# Side-chain choices in a minibinder against RibD

The target is the riboflavin biosynthesis protein RibD from Gammaproteobacteria.

Target sequence: MPEPHVNTIVLADAWEWLLALRHRHSCDAAITLTPTGEWHTAKPVAAEARELLDCLTPLASRPAWVVAQLGQSMDGRIATESGHSHYINGHESLVHLHRLRALVDAVVVGAGTASADNPQLTVRHVSGTHPTRVVLDPRGRIPNDLALLNTDSAPTLHIVGPVLGPEWQATTSLAHVERFVLPLNASGQFNPHDVITLLAGKGLPRVLIEGGGITVSQFIEAGAVDRLHLLVAPLLIGSGRPGLKMTPIETLESALRPPSRTFRCGDDTLFDLRLRDTTA

Starting minibinder sequence: MTKAEDVRARYLAWVRQLKAEGISREVILNALPYFLKFLRRVQELDGSSISEDDVRAEVERILA

The two are predicted to dock like this:
Amino acid sequence: MPEPHVNTIVLADAWEWLLALRHRHSCDAAITLTPTGEWHTAKPVAAEARELLDCLTPLASRPAWVVAQLGQSMDGRIATESGHSHYINGHESLVHLHRLRALVDAVVVGAGTASADNPQLTVRHVSGTHPTRVVLDPRGRIPNDLALLNTDSAPTLHIVGPVLGPEWQATTSLAHVERFVLPLNASGQFNPHDVITLLAGKGLPRVLIEGGGITVSQFIEAGAVDRLHLLVAPLLIGSGRPGLKMTPIETLESALRPPSRTFRCGDDTLFDLRLRDTTA
Amino acid sequence: MTKAEDVRARYLAWVRQLKAEGISREVILNALPYFLKFLRRVQELDGSSISEDDVRAEVERILA
């Protein structure tokens, strides 16, 4: 008799399973989740599929989580002094970002990044649905012509501080854009926990903080982030703008030393830093 | 203190600060409905039942 073919779990199978796990749908990939939150299969697994499952199962298996993503040079920079930031990380890191977008309910950006980059915040490089887009705009100052405000490919939440200018009060409401007012702290910024609480109340408990470095730093410093996915490119800028920028510390005793894992991401290295204990 | 009570208290403190900074009553009151939407979502999570009318009345009292 012919030998039965054993289908190796390949990258596409792993991604289909992670999407099904996130959406709590059945899937034909013959992968199961153990009671401890680990993946298992009786089939052979291709190396890149194993890496994907190892990396993303800890997120996809849980009903609520906050992940931050930041891409930087080897020497910790996100831009040159002049602000040039294109192409620091490679294509595989861009695919990873789109996988995160596809696994979360909501993606969060700050007003500065939204204004500078005009991001779409959609899923384009992998299969998956678009997350709700969230822009943190404490001063109500983002341009009216941003893609996230004017395209209906996904819902948008516009989070503003307690003082709205007359122009925003008079702006015609778009069906895909919803506004909330949250209080500001003494520095004129939102409390990251208030943002996460709002999103949970909207049924969006899985959140990606995309940045920039200031927004990621604020959420990490507030203790609002479960994992940081730090993409490190083999590139030296030598100067320029730092990625993370938190309150200065006097000694390394105050520094964060999270448990970490590493994954290859093309020529980049992905550092998965566990910032909070997500187990009860 | 519930998350909703904490959020309410911080918002009211912000209203007092805005009044002290000379921000007009109209501007502050125009933002209130959007804050109440946020408060509503918080209450759905923690099961609290803060009266929106009571929040509205307190804001009006601060601004009087």

All structures and binding outcomes here are computed predictions, with no affinity measurements behind them.

## Helix 2 and the start of helix 1

The first candidate carries Y34W, and computed binding goes down sharply from that of the starting design, which serves as the baseline. Tyr34, on binder helix 2, lies against target Leu164 and the strand residues Arg179, Phe180 and Val181, and its backbone hydrogen-bonds to that of Val181. The tryptophan variant cannot be placed reliably, so its contacts are unknown. The larger indole may not fit where the two backbones come so close. Tyr34 stays.

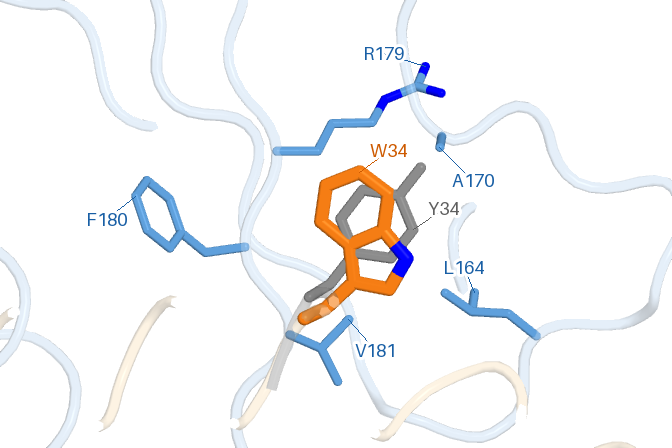
Y34W near target Leu164, Ala170, Arg179, Phe180 and Val181, with the old side chain in gray, the new one in orange and target residues in blue. Each close-up shows one of several predicted models, with close polar atoms joined by dashes; the text goes by what most predictions agree on, which may be fewer bonds.

L45N, farther along helix 2, is predicted to be strongly deleterious. Binder Leu45 rests on Thr197, Ala200 and Gly201 of a target helix, whose small residues leave room for a nonpolar side chain. No dependable complex emerges with asparagine. A shorter, polar amide probably covers this surface poorly and is costly to remove from water, and the baseline keeps leucine.

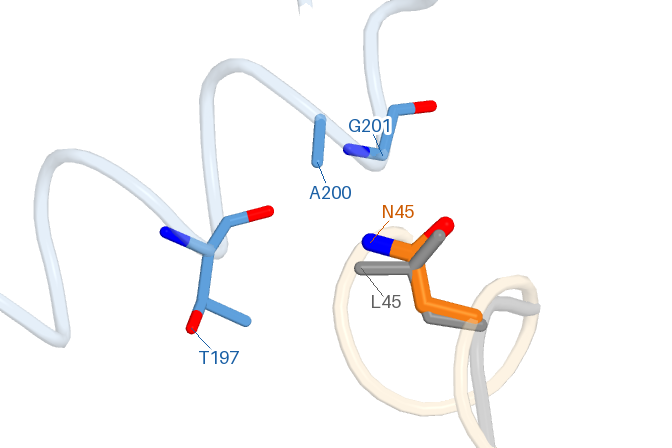
L45N, with the variant laid onto the earlier design's pose, beside target Thr197, Ala200 and Gly201.

With V7K, on binder helix 1, the modelled interaction gets much weaker. Val7 only grazes target Asp194. A lysine might seem a natural partner for that carboxylate, but the variant has no convincing placement, and so marginal a contact does not explain so large a loss. The edit is dropped.

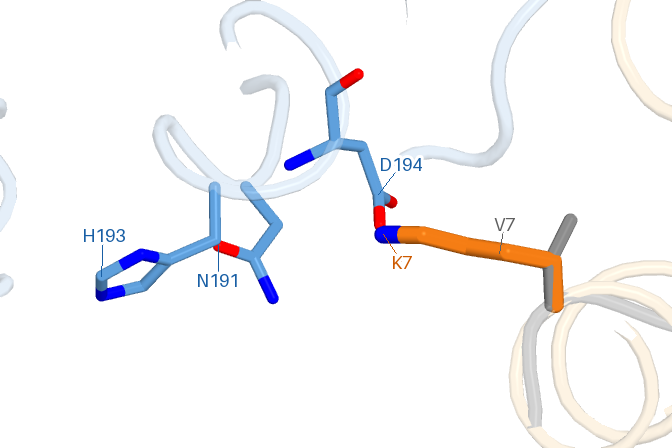
V7K, with the variant superposed on the earlier design's pose, near target Asn191, His193 and Asp194.

Y34L is predicted to be neutral. Binder Leu34 no longer reaches target Leu164, but it still covers Arg179, Phe180 and Val181 and keeps the backbone hydrogen bond to Val181. Together with Y34W, this suggests that the position needs a hydrophobic side chain of limited bulk, with the ring and hydroxyl dispensable. Since nothing is gained, the baseline retains tyrosine.

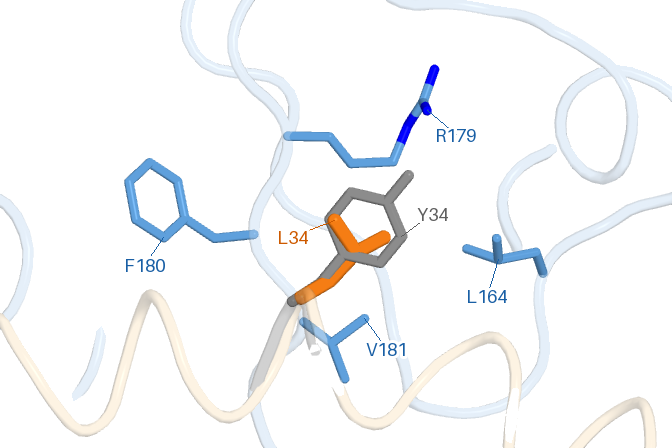
Y34L with target Leu164, Arg179, Phe180 and Val181.

## The target loop around Val163

V27E, on binder helix 2, is expected to enhance affinity greatly. Val27 touches only Val163 in the target loop. Glu27 keeps that contact and adds a hydrogen bond between its backbone and that of target Leu164, while binder Ile23 also comes against Val163. No salt bridge appears for the new carboxylate, so the benefit may come from how this part of the binder settles against the loop. This candidate becomes the baseline.

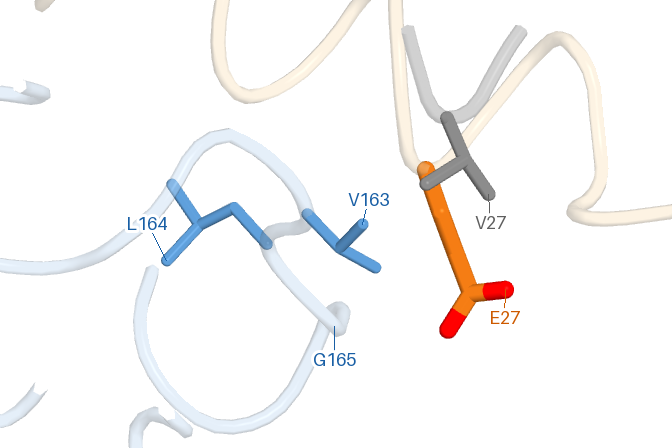
V27E beside target Val163, Leu164 and Gly165.

One helical turn along, A31N makes computed binding go down. Binder Ala31 sits against target Pro162 and Val181. Asn31 exchanges that packing for a hydrogen bond to the Pro162 backbone and a contact with Leu164. Meanwhile binder Glu27 bonds to target Gln169 but loses its hold on Val163 and Leu164, and binder Tyr34 also parts from Leu164. The larger side chain seems to disturb its neighbours, which shows how new hydrogen bonds can accompany a poorer overall fit. Ala31 is kept.

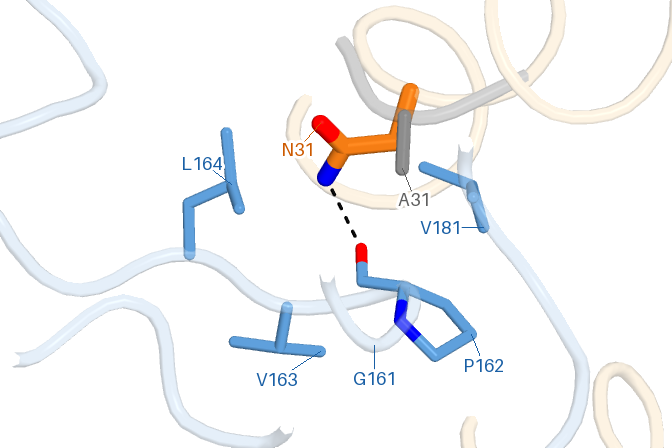
A31N among target Gly161, Pro162, Val163, Leu164 and Val181.

## The target strand and its neighbouring helix

The candidate with F35V is predicted to bind far more weakly than the baseline. Phe35, on binder helix 2, contacts Val181 of the target strand, and the valine variant yields no trustworthy arrangement of the two proteins. Valine is hydrophobic too, but it has less reach and its branched shape suits helices less well. Either could contribute, and Phe35 remains.

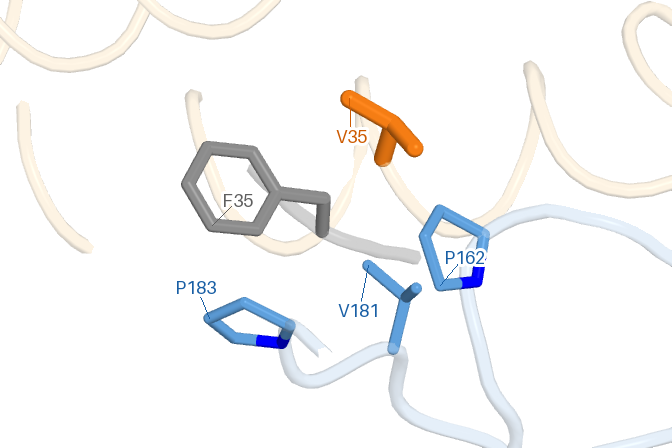
F35V near target Pro162, Val181 and Pro183.

R41I is predicted to be beneficial. Binder Arg41 lies on target Leu198 and Gly201, with its positive charge close to that of Lys202. Ile41 packs against Phe180, Gly201 and Lys202, so the likely gain is that nonpolar contact replaces charge repulsion. Several contacts disappear elsewhere: the backbone bond from binder Glu27 to target Leu164, and the packing of binder Lys37 and Val42 on target Glu178 and Thr197, respectively. Despite those losses, R41I joins V27E in the baseline.

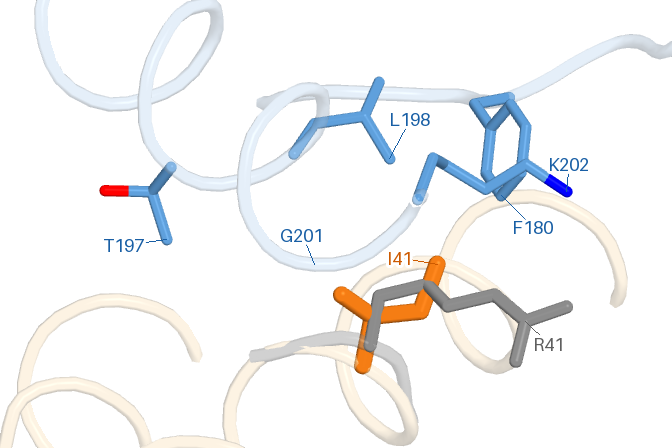
R41I with target Phe180, Thr197, Leu198, Gly201 and Lys202.

F38D is expected to reduce affinity severely. Binder Phe38 reaches from helix 2 into a mostly nonpolar patch formed by target Leu182, Pro183, Asp194 and Leu198. With aspartate the binder adopts a different pose, in which Asp38 merely brushes target Leu11. Burying a negative charge among leucines and beside Asp194 would be costly, which plausibly explains the move. The edit is not carried forward.

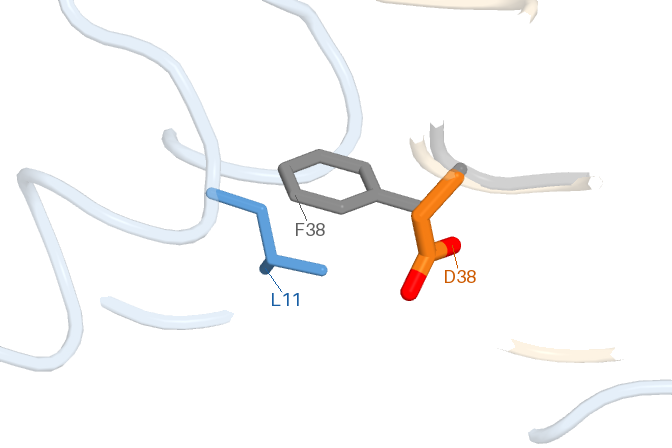
F38D, with the old binder laid onto the new pose, near target Leu11.

The modelled interaction gets weaker with F35M. Binder Met35 keeps the contact with target Val181 and adds Pro162. Binder Tyr11 also gains a hydrogen bond to the Val181 backbone and packing against Leu182 and Pro183. However, the backbone bond between binder Tyr34 and Val181 is lost. A flexible methionine may hold helix 2 against the strand less well than a rigid ring does, and the baseline is unchanged.

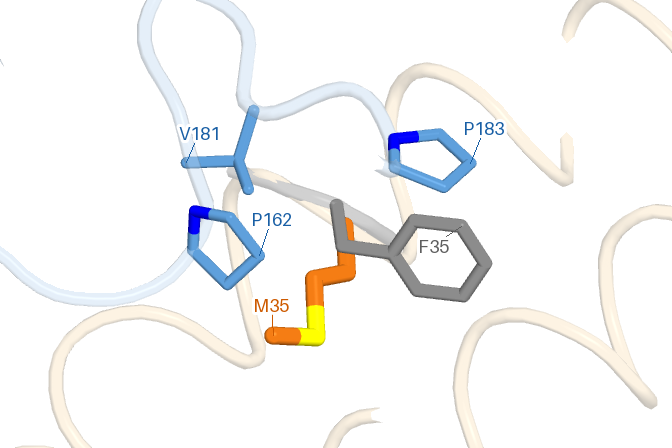
F35M beside target Pro162, Val181 and Pro183.

F35V appears again, now on the baseline containing Ile41, and computed binding falls steeply. This time there is a complex to inspect: binder Val35 still touches target Val181, but binder Tyr34 loses its backbone bond to that residue. Methionine and valine thus share a defect, supporting the inference that Phe35 helps position its neighbour. Phenylalanine again stays.

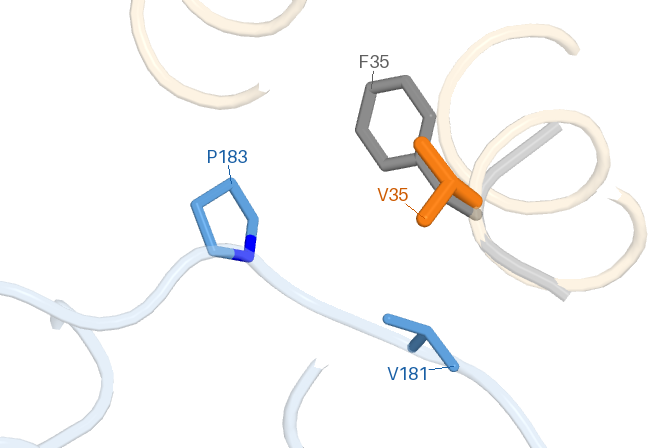
F35V with target Val181 and Pro183.

## Around target Pro162 and Pro183

L18F, on binder helix 1, leaves computed binding about where it was. Leu18 contacts target Val163, and Phe18 extends to Pro162 as well. Binder Trp14 in turn gives up Pro162 and meets target Gly188, binder Val7 reaches Pro183, and binder Glu27 recovers its backbone bond to Leu164. The extra bulk appears to rearrange contacts without a net benefit, so Leu18 is retained.

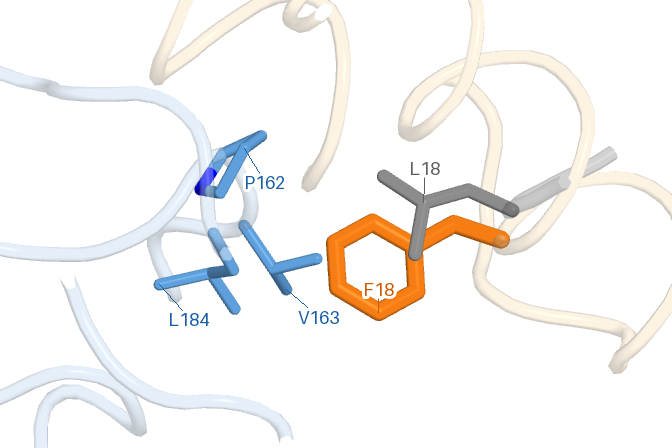
L18F near target Pro162, Val163 and Leu184.

With W14N, the modelled interaction gets stronger. In the baseline, binder Trp14 lies against target Pro162 and Leu184, without the hydrogen bond to the Leu184 backbone that it makes in the starting design. Asn14 makes such a bond and contacts both Pro162 and Pro183. Binder Glu27 also regains its backbone bond to target Leu164 and packs against Leu164 and Gly165. A compact amide may satisfy the target backbone while letting the binder sit closer to the loop. W14N enters the baseline alongside V27E and R41I.

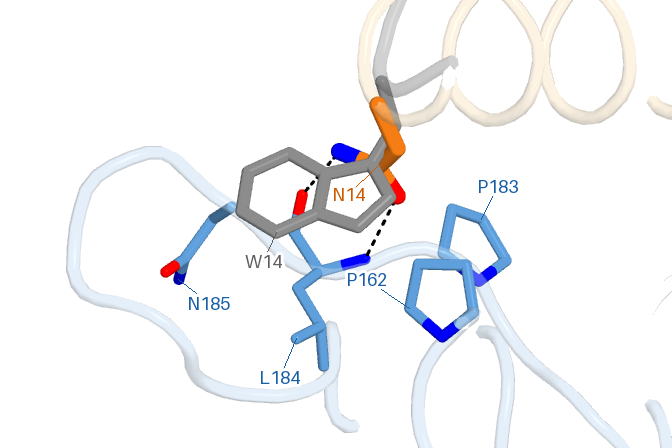
W14N among target Pro162, Pro183, Leu184 and Asn185.

F38L is expected to have little effect on affinity. Binder Leu38 keeps the contacts that phenylalanine makes with target Leu182 and Leu198, but not those with Pro183 and Asp194. Elsewhere, target Val181 gains binder Tyr11 as a neighbour and loses Ala31. Set beside F38D, this suggests that nonpolar contact with the two leucines matters more than aromaticity. The baseline continues with Phe38.

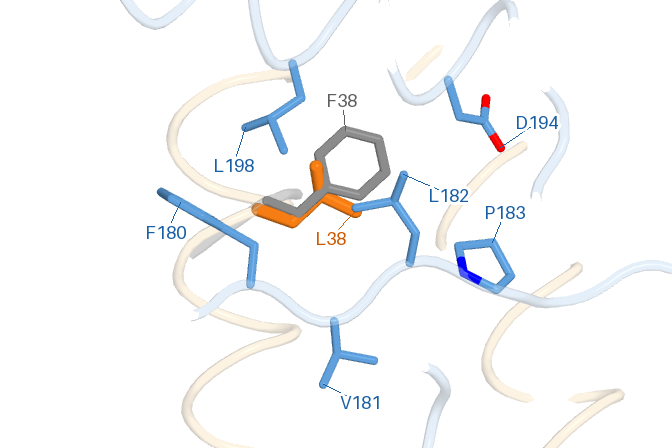
F38L with target Phe180, Val181, Leu182, Pro183, Asp194 and Leu198.

For E27H, the predicted effect is neutral. Binder His27 preserves the backbone bond to target Leu164 and the packing on Leu164 and Gly165, while trading Val163 for Pro166. Binder Lys3 also forms a salt bridge with target Asp194. Since histidine serves about as well as glutamate, negative charge is unlikely to explain the advantage over valine. Both lack valine's branch next to the backbone, which may ease the approach to the loop. Glu27 stays.

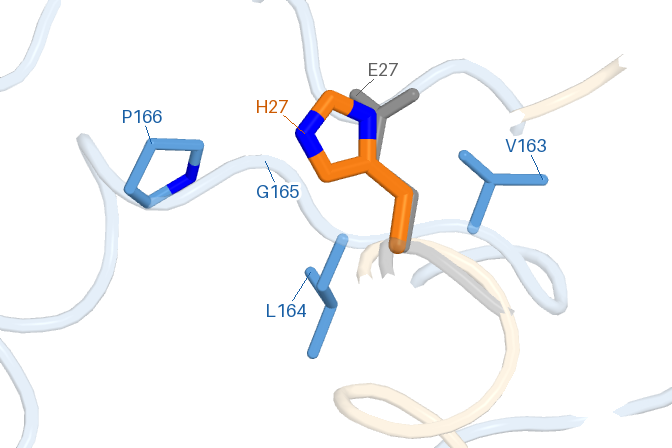
E27H beside target Val163, Leu164, Gly165 and Pro166.

L18A leaves the modelled interaction about as strong as in the baseline. Binder Leu18 here contacts target Pro162 and Val163, whereas Ala18 scarcely reaches Val163. Binder Asn30 gains a hydrogen bond to target Gln169, and binder Ala31 loses contact with Val181. With both phenylalanine and alanine tolerated, packing at position 18 seems to contribute little. The edit is not adopted.

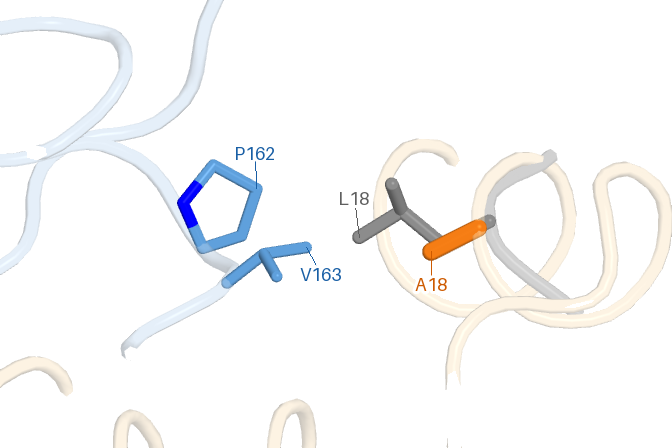
L18A near target Pro162 and Val163.

## The interface as a whole

The best design overall combines W14N, V27E and R41I. Its predicted binding is far stronger than that of the start, and its interface is modelled with confidence.

Final sequence: MTKAEDVRARYLANVRQLKAEGISREEILNALPYFLKFLRIVQELDGSSISEDDVRAEVERILA

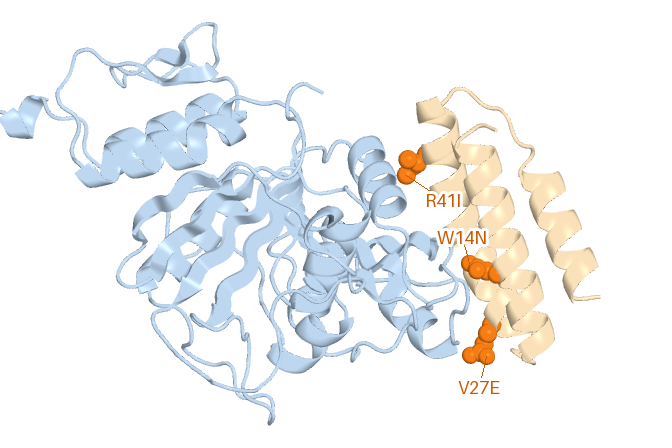
The final complex, with the target in pale blue, the binder in pale orange and the side chains changed by W14N, V27E and R41I as orange spheres.

The predictions favor a binder whose helix 2 lays a nonpolar face across the target strand around Val181 and the helix around Leu198. That means tyrosine or leucine at binder position 34, with its backbone bond to Val181 intact, phenylalanine at 35, phenylalanine or leucine at 38, isoleucine at 41 and leucine at 45. Salt bridges from binder Arg10 to target Asp194 and from binder Lys37 to target Glu178 accompany this face, although no candidate tests them.

Against the target loops, the predictions favor a close fit to the backbone: a compact hydrogen-bonding asparagine at binder position 14, glutamate or histidine at 27, and a small alanine at 31, while 18 accepts a range of sizes. They argue against lysine at 7, asparagine at 31 or 45, tryptophan at 34, valine or methionine at 35, aspartate at 38, and a positive charge at 41 beside target Lys202.